The target is ribonuclease VapC from Sphingomonas.

Target sequence: MYLLDTDVIWTLRARDAARSDEPLFEWIAGQIPSTLFTSAVTIMEFENGSRQLERKDKPAAAAIRNWIDTRLRPAFEGRIVAIDDTVVRRWSHLGYSDFRDGILAATALQHGLILATRDVGNFRTGKVKTVNPWSYAADADDLDWRRASRRPPVWLKSLFVRA

Starting binder sequence: SDEEYEEVKRKLDEVVRNMPRMSLNEAVLALNRIEDDSDYSDEIDDILDEGYEAFYEEAYRRQ

Structure prediction before any mutation:
């Protein structure tokens, strides 16, 4: 079971993946959707990003809020992990200097999840299990069906920003 | 056309029926060929999605 970091989920909203993002899309298409979680802190980061963008570009900020409410939240219903006191207690013993990285690490440890993130180097403290989905398929040549498929699974399509 | 829709649906149903005896590579390539040979319409797009969903369900089952 995986806890998806903010960078993973933000990248998944693109219909047309950049070539450098192809490994992430291949990796995630092979995952059973019910085994994928995110954190309430990730939702907070997206909400905060929309709020800060509002001063510069109101239509873009509104589009992010709409995506959160109509795509992201429904796709992860029942799989958005709360920041409860058990997570906070674990966080307090980990010693992360970055408050949000510490919350993600504590959440992953508390719930027995593997943290999926691009920035695995930020999570060395506390024996957090990590995977970098952008490193996927470096060694899996015979698993080409993930690369060959012309259509993502429907649940993944549901995260795409409306065209 | 109704004729094109029914032909695409027939091909998809055959792949799905045979899928348990196919490798995942064979199955996805068969689905890709059906899509490549098809003209776009909303109705054909919908049944292509259904065929690929059956593929992903089989792939998950084998995990």

All structures and binding outcomes here are predicted, not measured.

Trial 1 makes two replacements in the binder's third helix, E to F at position 53 and Y to F at position 60. E53 touches target V154 and hydrogen-bonds to its backbone, while Y60 bonds to the backbone of target A29 and rests against Q31, I32 and P33. As far as predicted binding goes, the pair is strongly detrimental. No reliable complex emerges. Phenylalanine's side chain cannot hydrogen-bond, which may matter at either site.

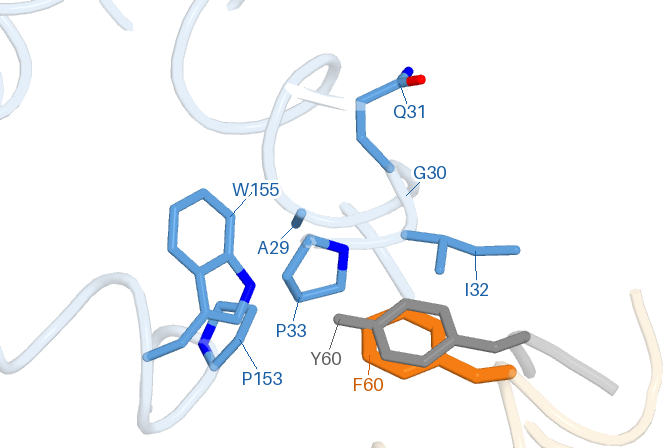
Y to F at position 60 near target A29, Q31, I32 and P33, with the old side chain gray, the new one orange and target residues blue. The close-ups each come from a single predicted structure, whose polar contacts are dashed; the text counts only contacts that most of the models share.

Trial 2 changes L to I at position 24, in the second helix against target W145, and Y to W at position 60, beside target A29. Predicted affinity stands above that of the starting design, and both replacements are carried forward. I24 still meets W145. W60 keeps the A29 bond and lies against G30, I32, P33 and P153. Binder D45 gains a salt bridge to target K157, though binder N25 loses its backbone bond to W145. The larger ring may help by bridging two stretches of the target, but its share cannot be separated from that of I24.

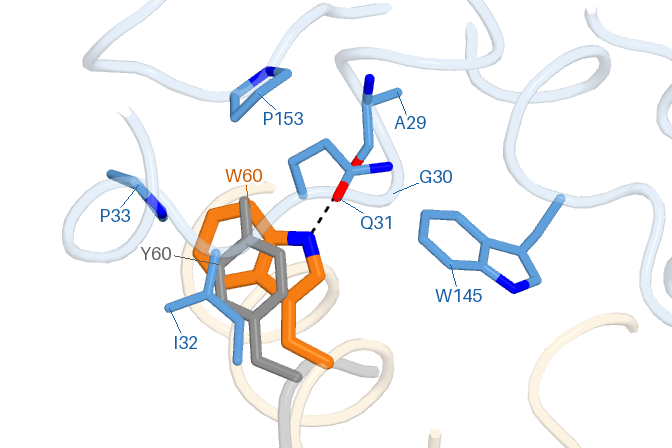
Y to W at position 60, with target A29, G30, I32, P33 and P153.

Trial 3 changes A to F at position 59, which touches target W145, and W to V at position 60, removing the ring over G30, I32, P33 and P153. When these enter the best design so far, predicted binding declines sharply. F59 reaches G30 as well as W145, but V60 only grazes I32 and has no bond to A29. Valine is probably too short for this patch, and F59 may add crowding.

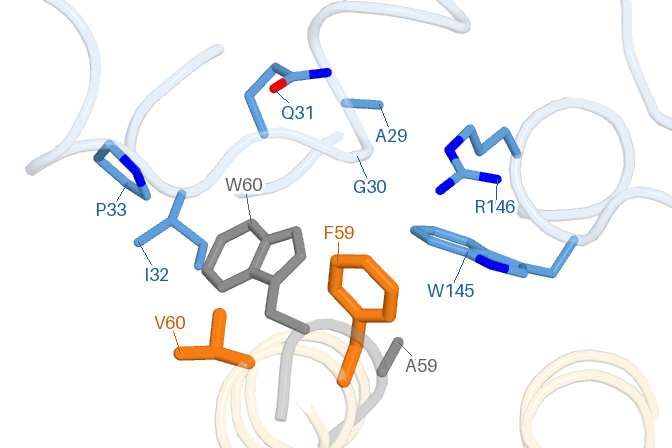
W to V at position 60 and A to F at position 59, with target A29 through P33 and W145.

Trial 4 changes D to Q at position 49 and E to N at position 53, both in the third helix. D49 forms salt bridges with target R151 and K157, and E53 bonds to the V154 backbone. The pair is flagged for a large predicted affinity loss. Q49 offers the basic residues only neutral hydrogen bonds, N53 touches V154 without bonding, and binder D45 loses K157. Removing negative charge beside this positive patch is a likely cost.

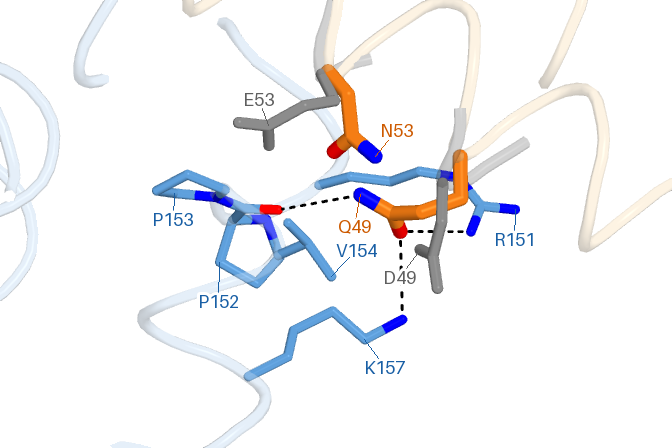
D to Q at position 49 and E to N at position 53, with target R151, V154 and K157.

Trial 5 changes D to M at position 45 and Y to Q at position 52. In the third helix, D45 pairs with target R151 and K157, and Y52 lies against R151. For this pair, predicted binding is much lower. M45 scarcely reaches R151, Q52 still touches it, and binder N32 loses its bond to the R150 backbone. Arginine suits both acidic partners and flat rings, so either replacement could be responsible.

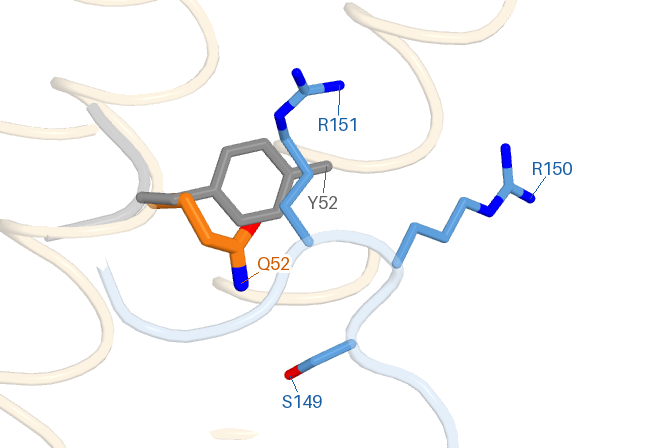
Y to Q at position 52, with target S149, R150 and R151.

Trial 6 changes V to A at position 28 and Y to M at position 52. V28 sits in the second helix against target W145, A148 and S149, while Y52 meets R151. In terms of predicted binding, the combination is very harmful. A28 retains only A148, M52 stays on R151, and binder W60 loses its A29 bond. Alanine may leave a gap beside W145, and flexible methionine may support the arginine less well than a ring.

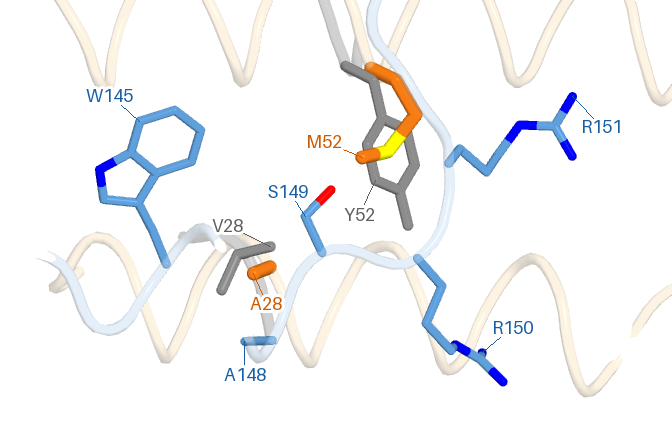
V to A at position 28 and Y to M at position 52, with target W145, A148, S149 and R151.

Trial 7 again changes V to A at position 28, beside target W145, now with W to Y at position 60, where the ring spans I32 to P153. Predicted affinity falls far below that of the best design so far. A28 again touches only A148. Y60 bonds to the A29 and Q31 backbones and reaches W145, but leaves P33 and P153. Alanine's recurrence makes it a suspect, although undoing the tryptophan may also cost something.

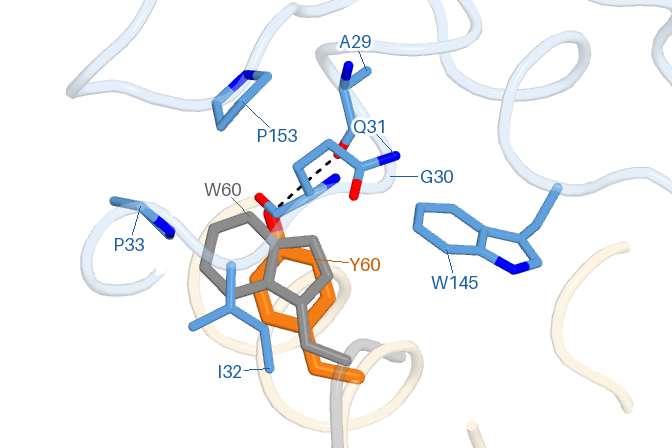
W to Y at position 60, with target A29 through P33, W145 and P153.

Trial 8 changes E to R at position 35 and Y to E at position 56. E35, in the second helix, forms a salt bridge with target R151. Y56, in the third, nestles among W145, R151, P152 and P153 and hydrogen-bonds to S149 and the R151 backbone. With these introduced, predicted binding declines steeply. The binder has no dependable placement. R35 would plausibly repel the target's arginines, while E56 would put charge where a ring was enclosed.

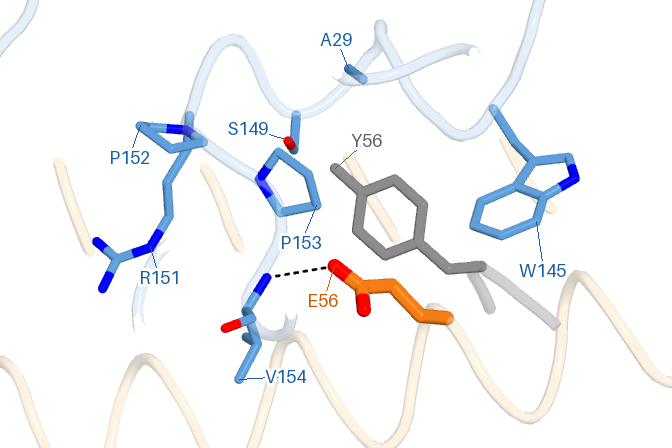
Y to E at position 56, with target W145, S149, R151, P152 and P153.

Trial 9 changes D to R at position 49, the partner of target R151 and K157, and W to Q at position 60, which covers I32 and P33. The flag here is a major predicted affinity loss. How the chains would meet is unresolved. Charge repulsion at 49 and reduced nonpolar surface at 60 are both reasonable explanations.

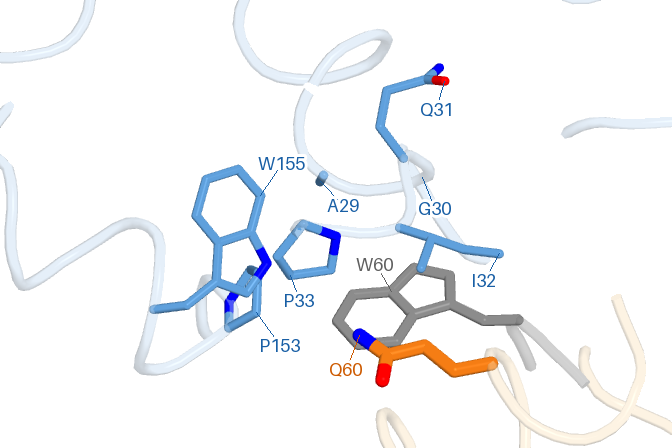
W to Q at position 60, with target A29 through P33 and P153.

Trial 10 changes E to N at position 35 and Y to L at position 52. Both old residues touch target R151, and E35 also lies along R150. Predicted binding is far lower for this variant. There is no trustworthy structure to inspect. Asparagine gives up a charge and leucine a flat face, and this trial alone cannot say which matters.

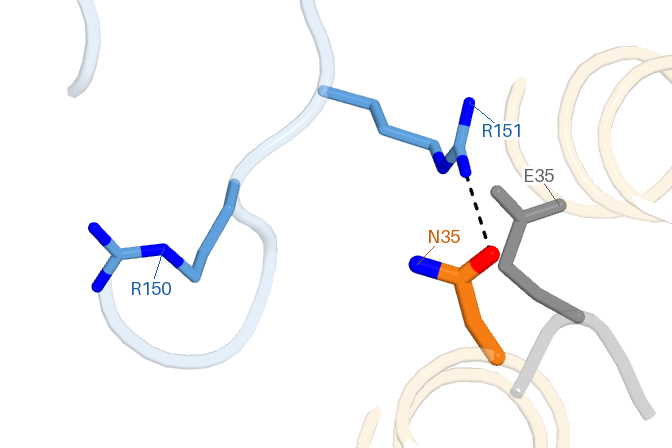
E to N at position 35, with target R150 and R151.

Trial 11 changes F to Y at position 55 and Y to I at position 56. These third-helix neighbors both touch target W145, and Y56 also bonds to S149 and R151. For predicted binding, the pair is severely detrimental. No convincing arrangement is found. Isoleucine lacks tyrosine's reach and hydroxyl, a likely problem, though the hydroxyl added at 55 could also fit poorly.

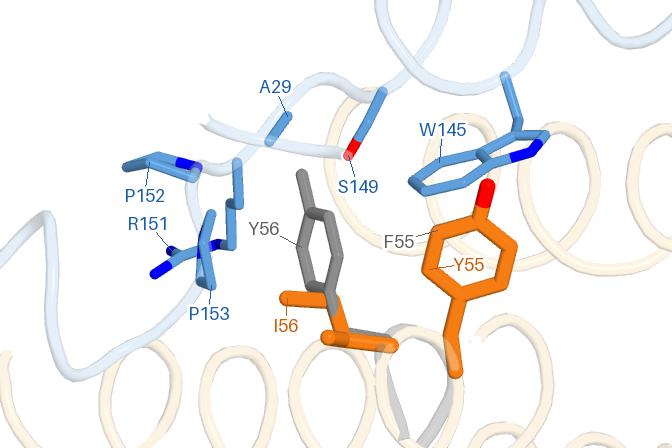
Y to I at position 56 and F to Y at position 55, laid onto the earlier design's pose near target W145, S149 and P152.

Trial 12 changes D to E at position 49, which bridges target R151 and K157, and A to E at position 59, beside W145. Predicted affinity ends up far beneath that of the best design so far. E49 keeps the K157 salt bridge but loses R151, binder L48 also leaves R151, and E59 touches W145. The longer acid may misplace its charge, while a charge against tryptophan may be unwelcome too.

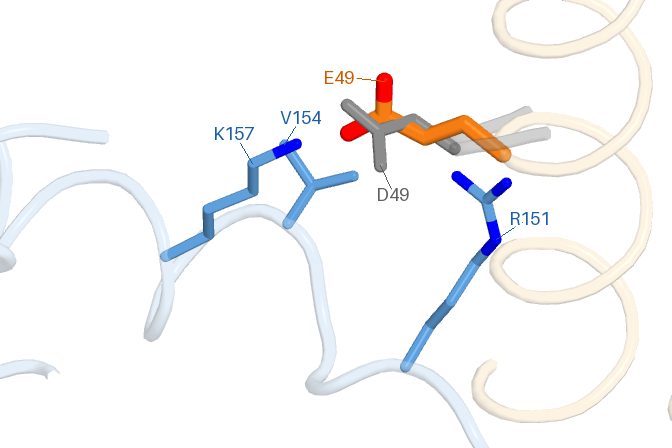
D to E at position 49, with target R151, V154 and K157.

Trial 13 changes N to L at position 25 and Y to L at position 56. N25, in the second helix, only brushes target L143, D144 and W145, whereas Y56 is tucked between W145 and the prolines. On adding these replacements, predicted binding drops heavily. The complex cannot be modelled with confidence. This is the third such result without tyrosine at 56, suggesting that it anchors the interface, though each came with another replacement.

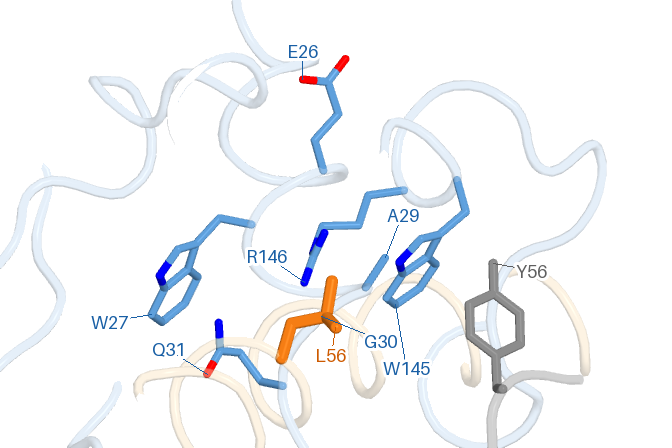
Y to L at position 56, laid onto the earlier design's pose, with target W27, A29, G30 and W145.

Trial 14 changes E to D at position 53, bonded to the target's V154 backbone, and A to S at position 59, against W145. These are flagged for a predicted affinity loss, milder than the preceding ones. D53 and S59 keep the same partners and interactions, so the contacts do not explain the result. Both residues favor helices less than those they replace, which might contribute.

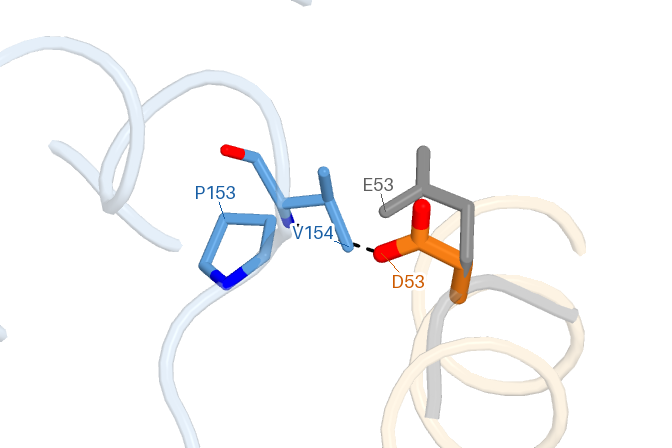
E to D at position 53, with target P153 and V154.

Trial 15 changes E to N at position 53, beside target V154, and W to E at position 60, beside A29, I32 and P33. Here predicted binding is much lower. The binder's position is uncertain. N53 lacked the V154 bond in trial 4, and glutamate seems a poor match for the largely nonpolar patch at 60.

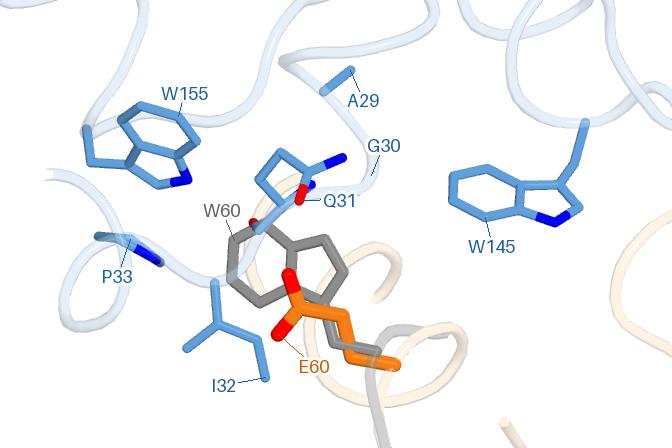
W to E at position 60, with target A29 through P33 and W145.

Trial 16 changes D to Y at position 36 and D to N at position 49. D36, in the second helix, forms a salt bridge with target R150, as D49 does with R151 and K157. As for predicted binding, the pair is highly unfavorable. Y36 finds no lasting partner, N49 only hydrogen-bonds to R151, and binder D45 loses K157. Since asparagine nearly matches aspartate in shape, lost charge at one or both sites is the likely cause.

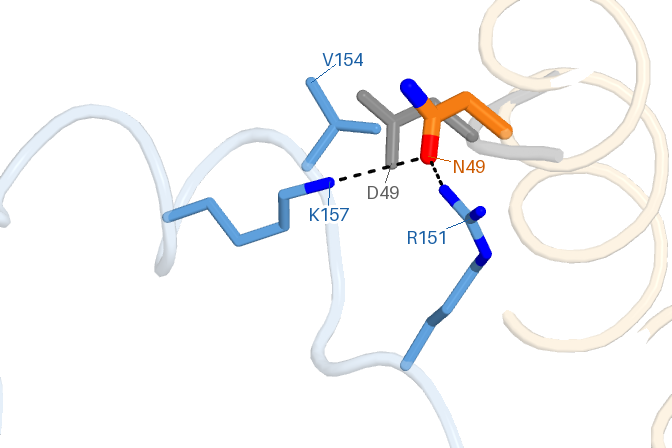
D to N at position 49, with target R151, V154 and K157.

Trial 17 changes E to N at position 35, the acid contacting target R150 and R151, and Y to F at position 52, the ring against R151. Predicted affinity stands above that of the best design so far, and both replacements are kept. N35 hydrogen-bonds to R151, and F52 lies against both arginines. Trial 10 differs only in having leucine at 52, so phenylalanine is strongly favored over leucine here, probably because its flat face suits arginine. Which replacement produces the gain over E35 and Y52 remains open.

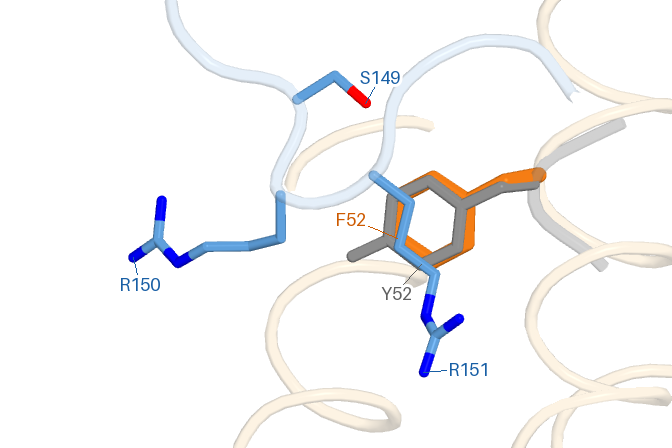
Y to F at position 52, with target S149, R150 and R151.

The best design overall comes from trial 17, with I24, N35, F52 and W60 replacing the starting residues. It is predicted to bind far better than the start, with a confidently modelled interface.

Final binder sequence: SDEEYEEVKRKLDEVVRNMPRMSINEAVLALNRINDDSDYSDEIDDILDEGFEAFYEEAWRRQ

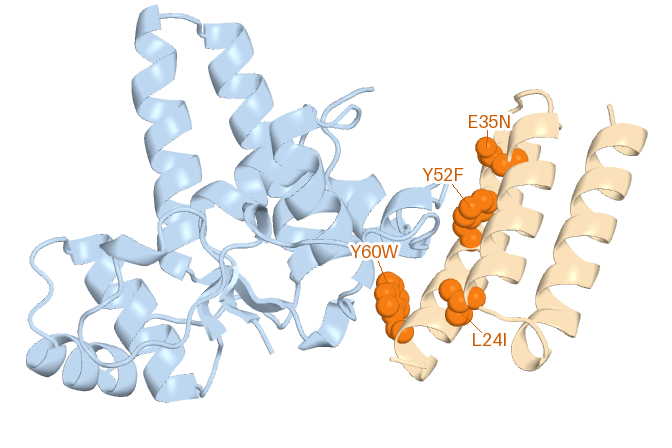
The whole final complex, with the target pale blue, the binder pale orange and side chains that differ from the start as orange spheres.

The predictions favor a binder that covers target W145 with nonpolar side chains, here I24, V28, F55 and a small A59. They favor tyrosine at 56, whose ring meets W145, P152 and P153 while the residue bonds to S149 and R151. At 60 they favor tryptophan, large enough to span I32, P33 and P153 and able to bond to the A29 backbone.

Around the target's basic R150, R151 and K157, the favored binder has aspartates at 36, 45 and 49 and an aromatic ring at 52. Neutral asparagine serves at 35, so not every salt bridge is needed. Binder N32 and E53 add hydrogen bonds to the target backbone.

The predictions disfavor non-aromatic residues at 52, 56 or 60, alanine at 28, larger or more polar residues at 59, and arginines facing the basic patch. Variants that alter D49 or E53 also fare worse, even when the charge is kept. Because replacements come in pairs, most of these preferences are inferences about individual positions.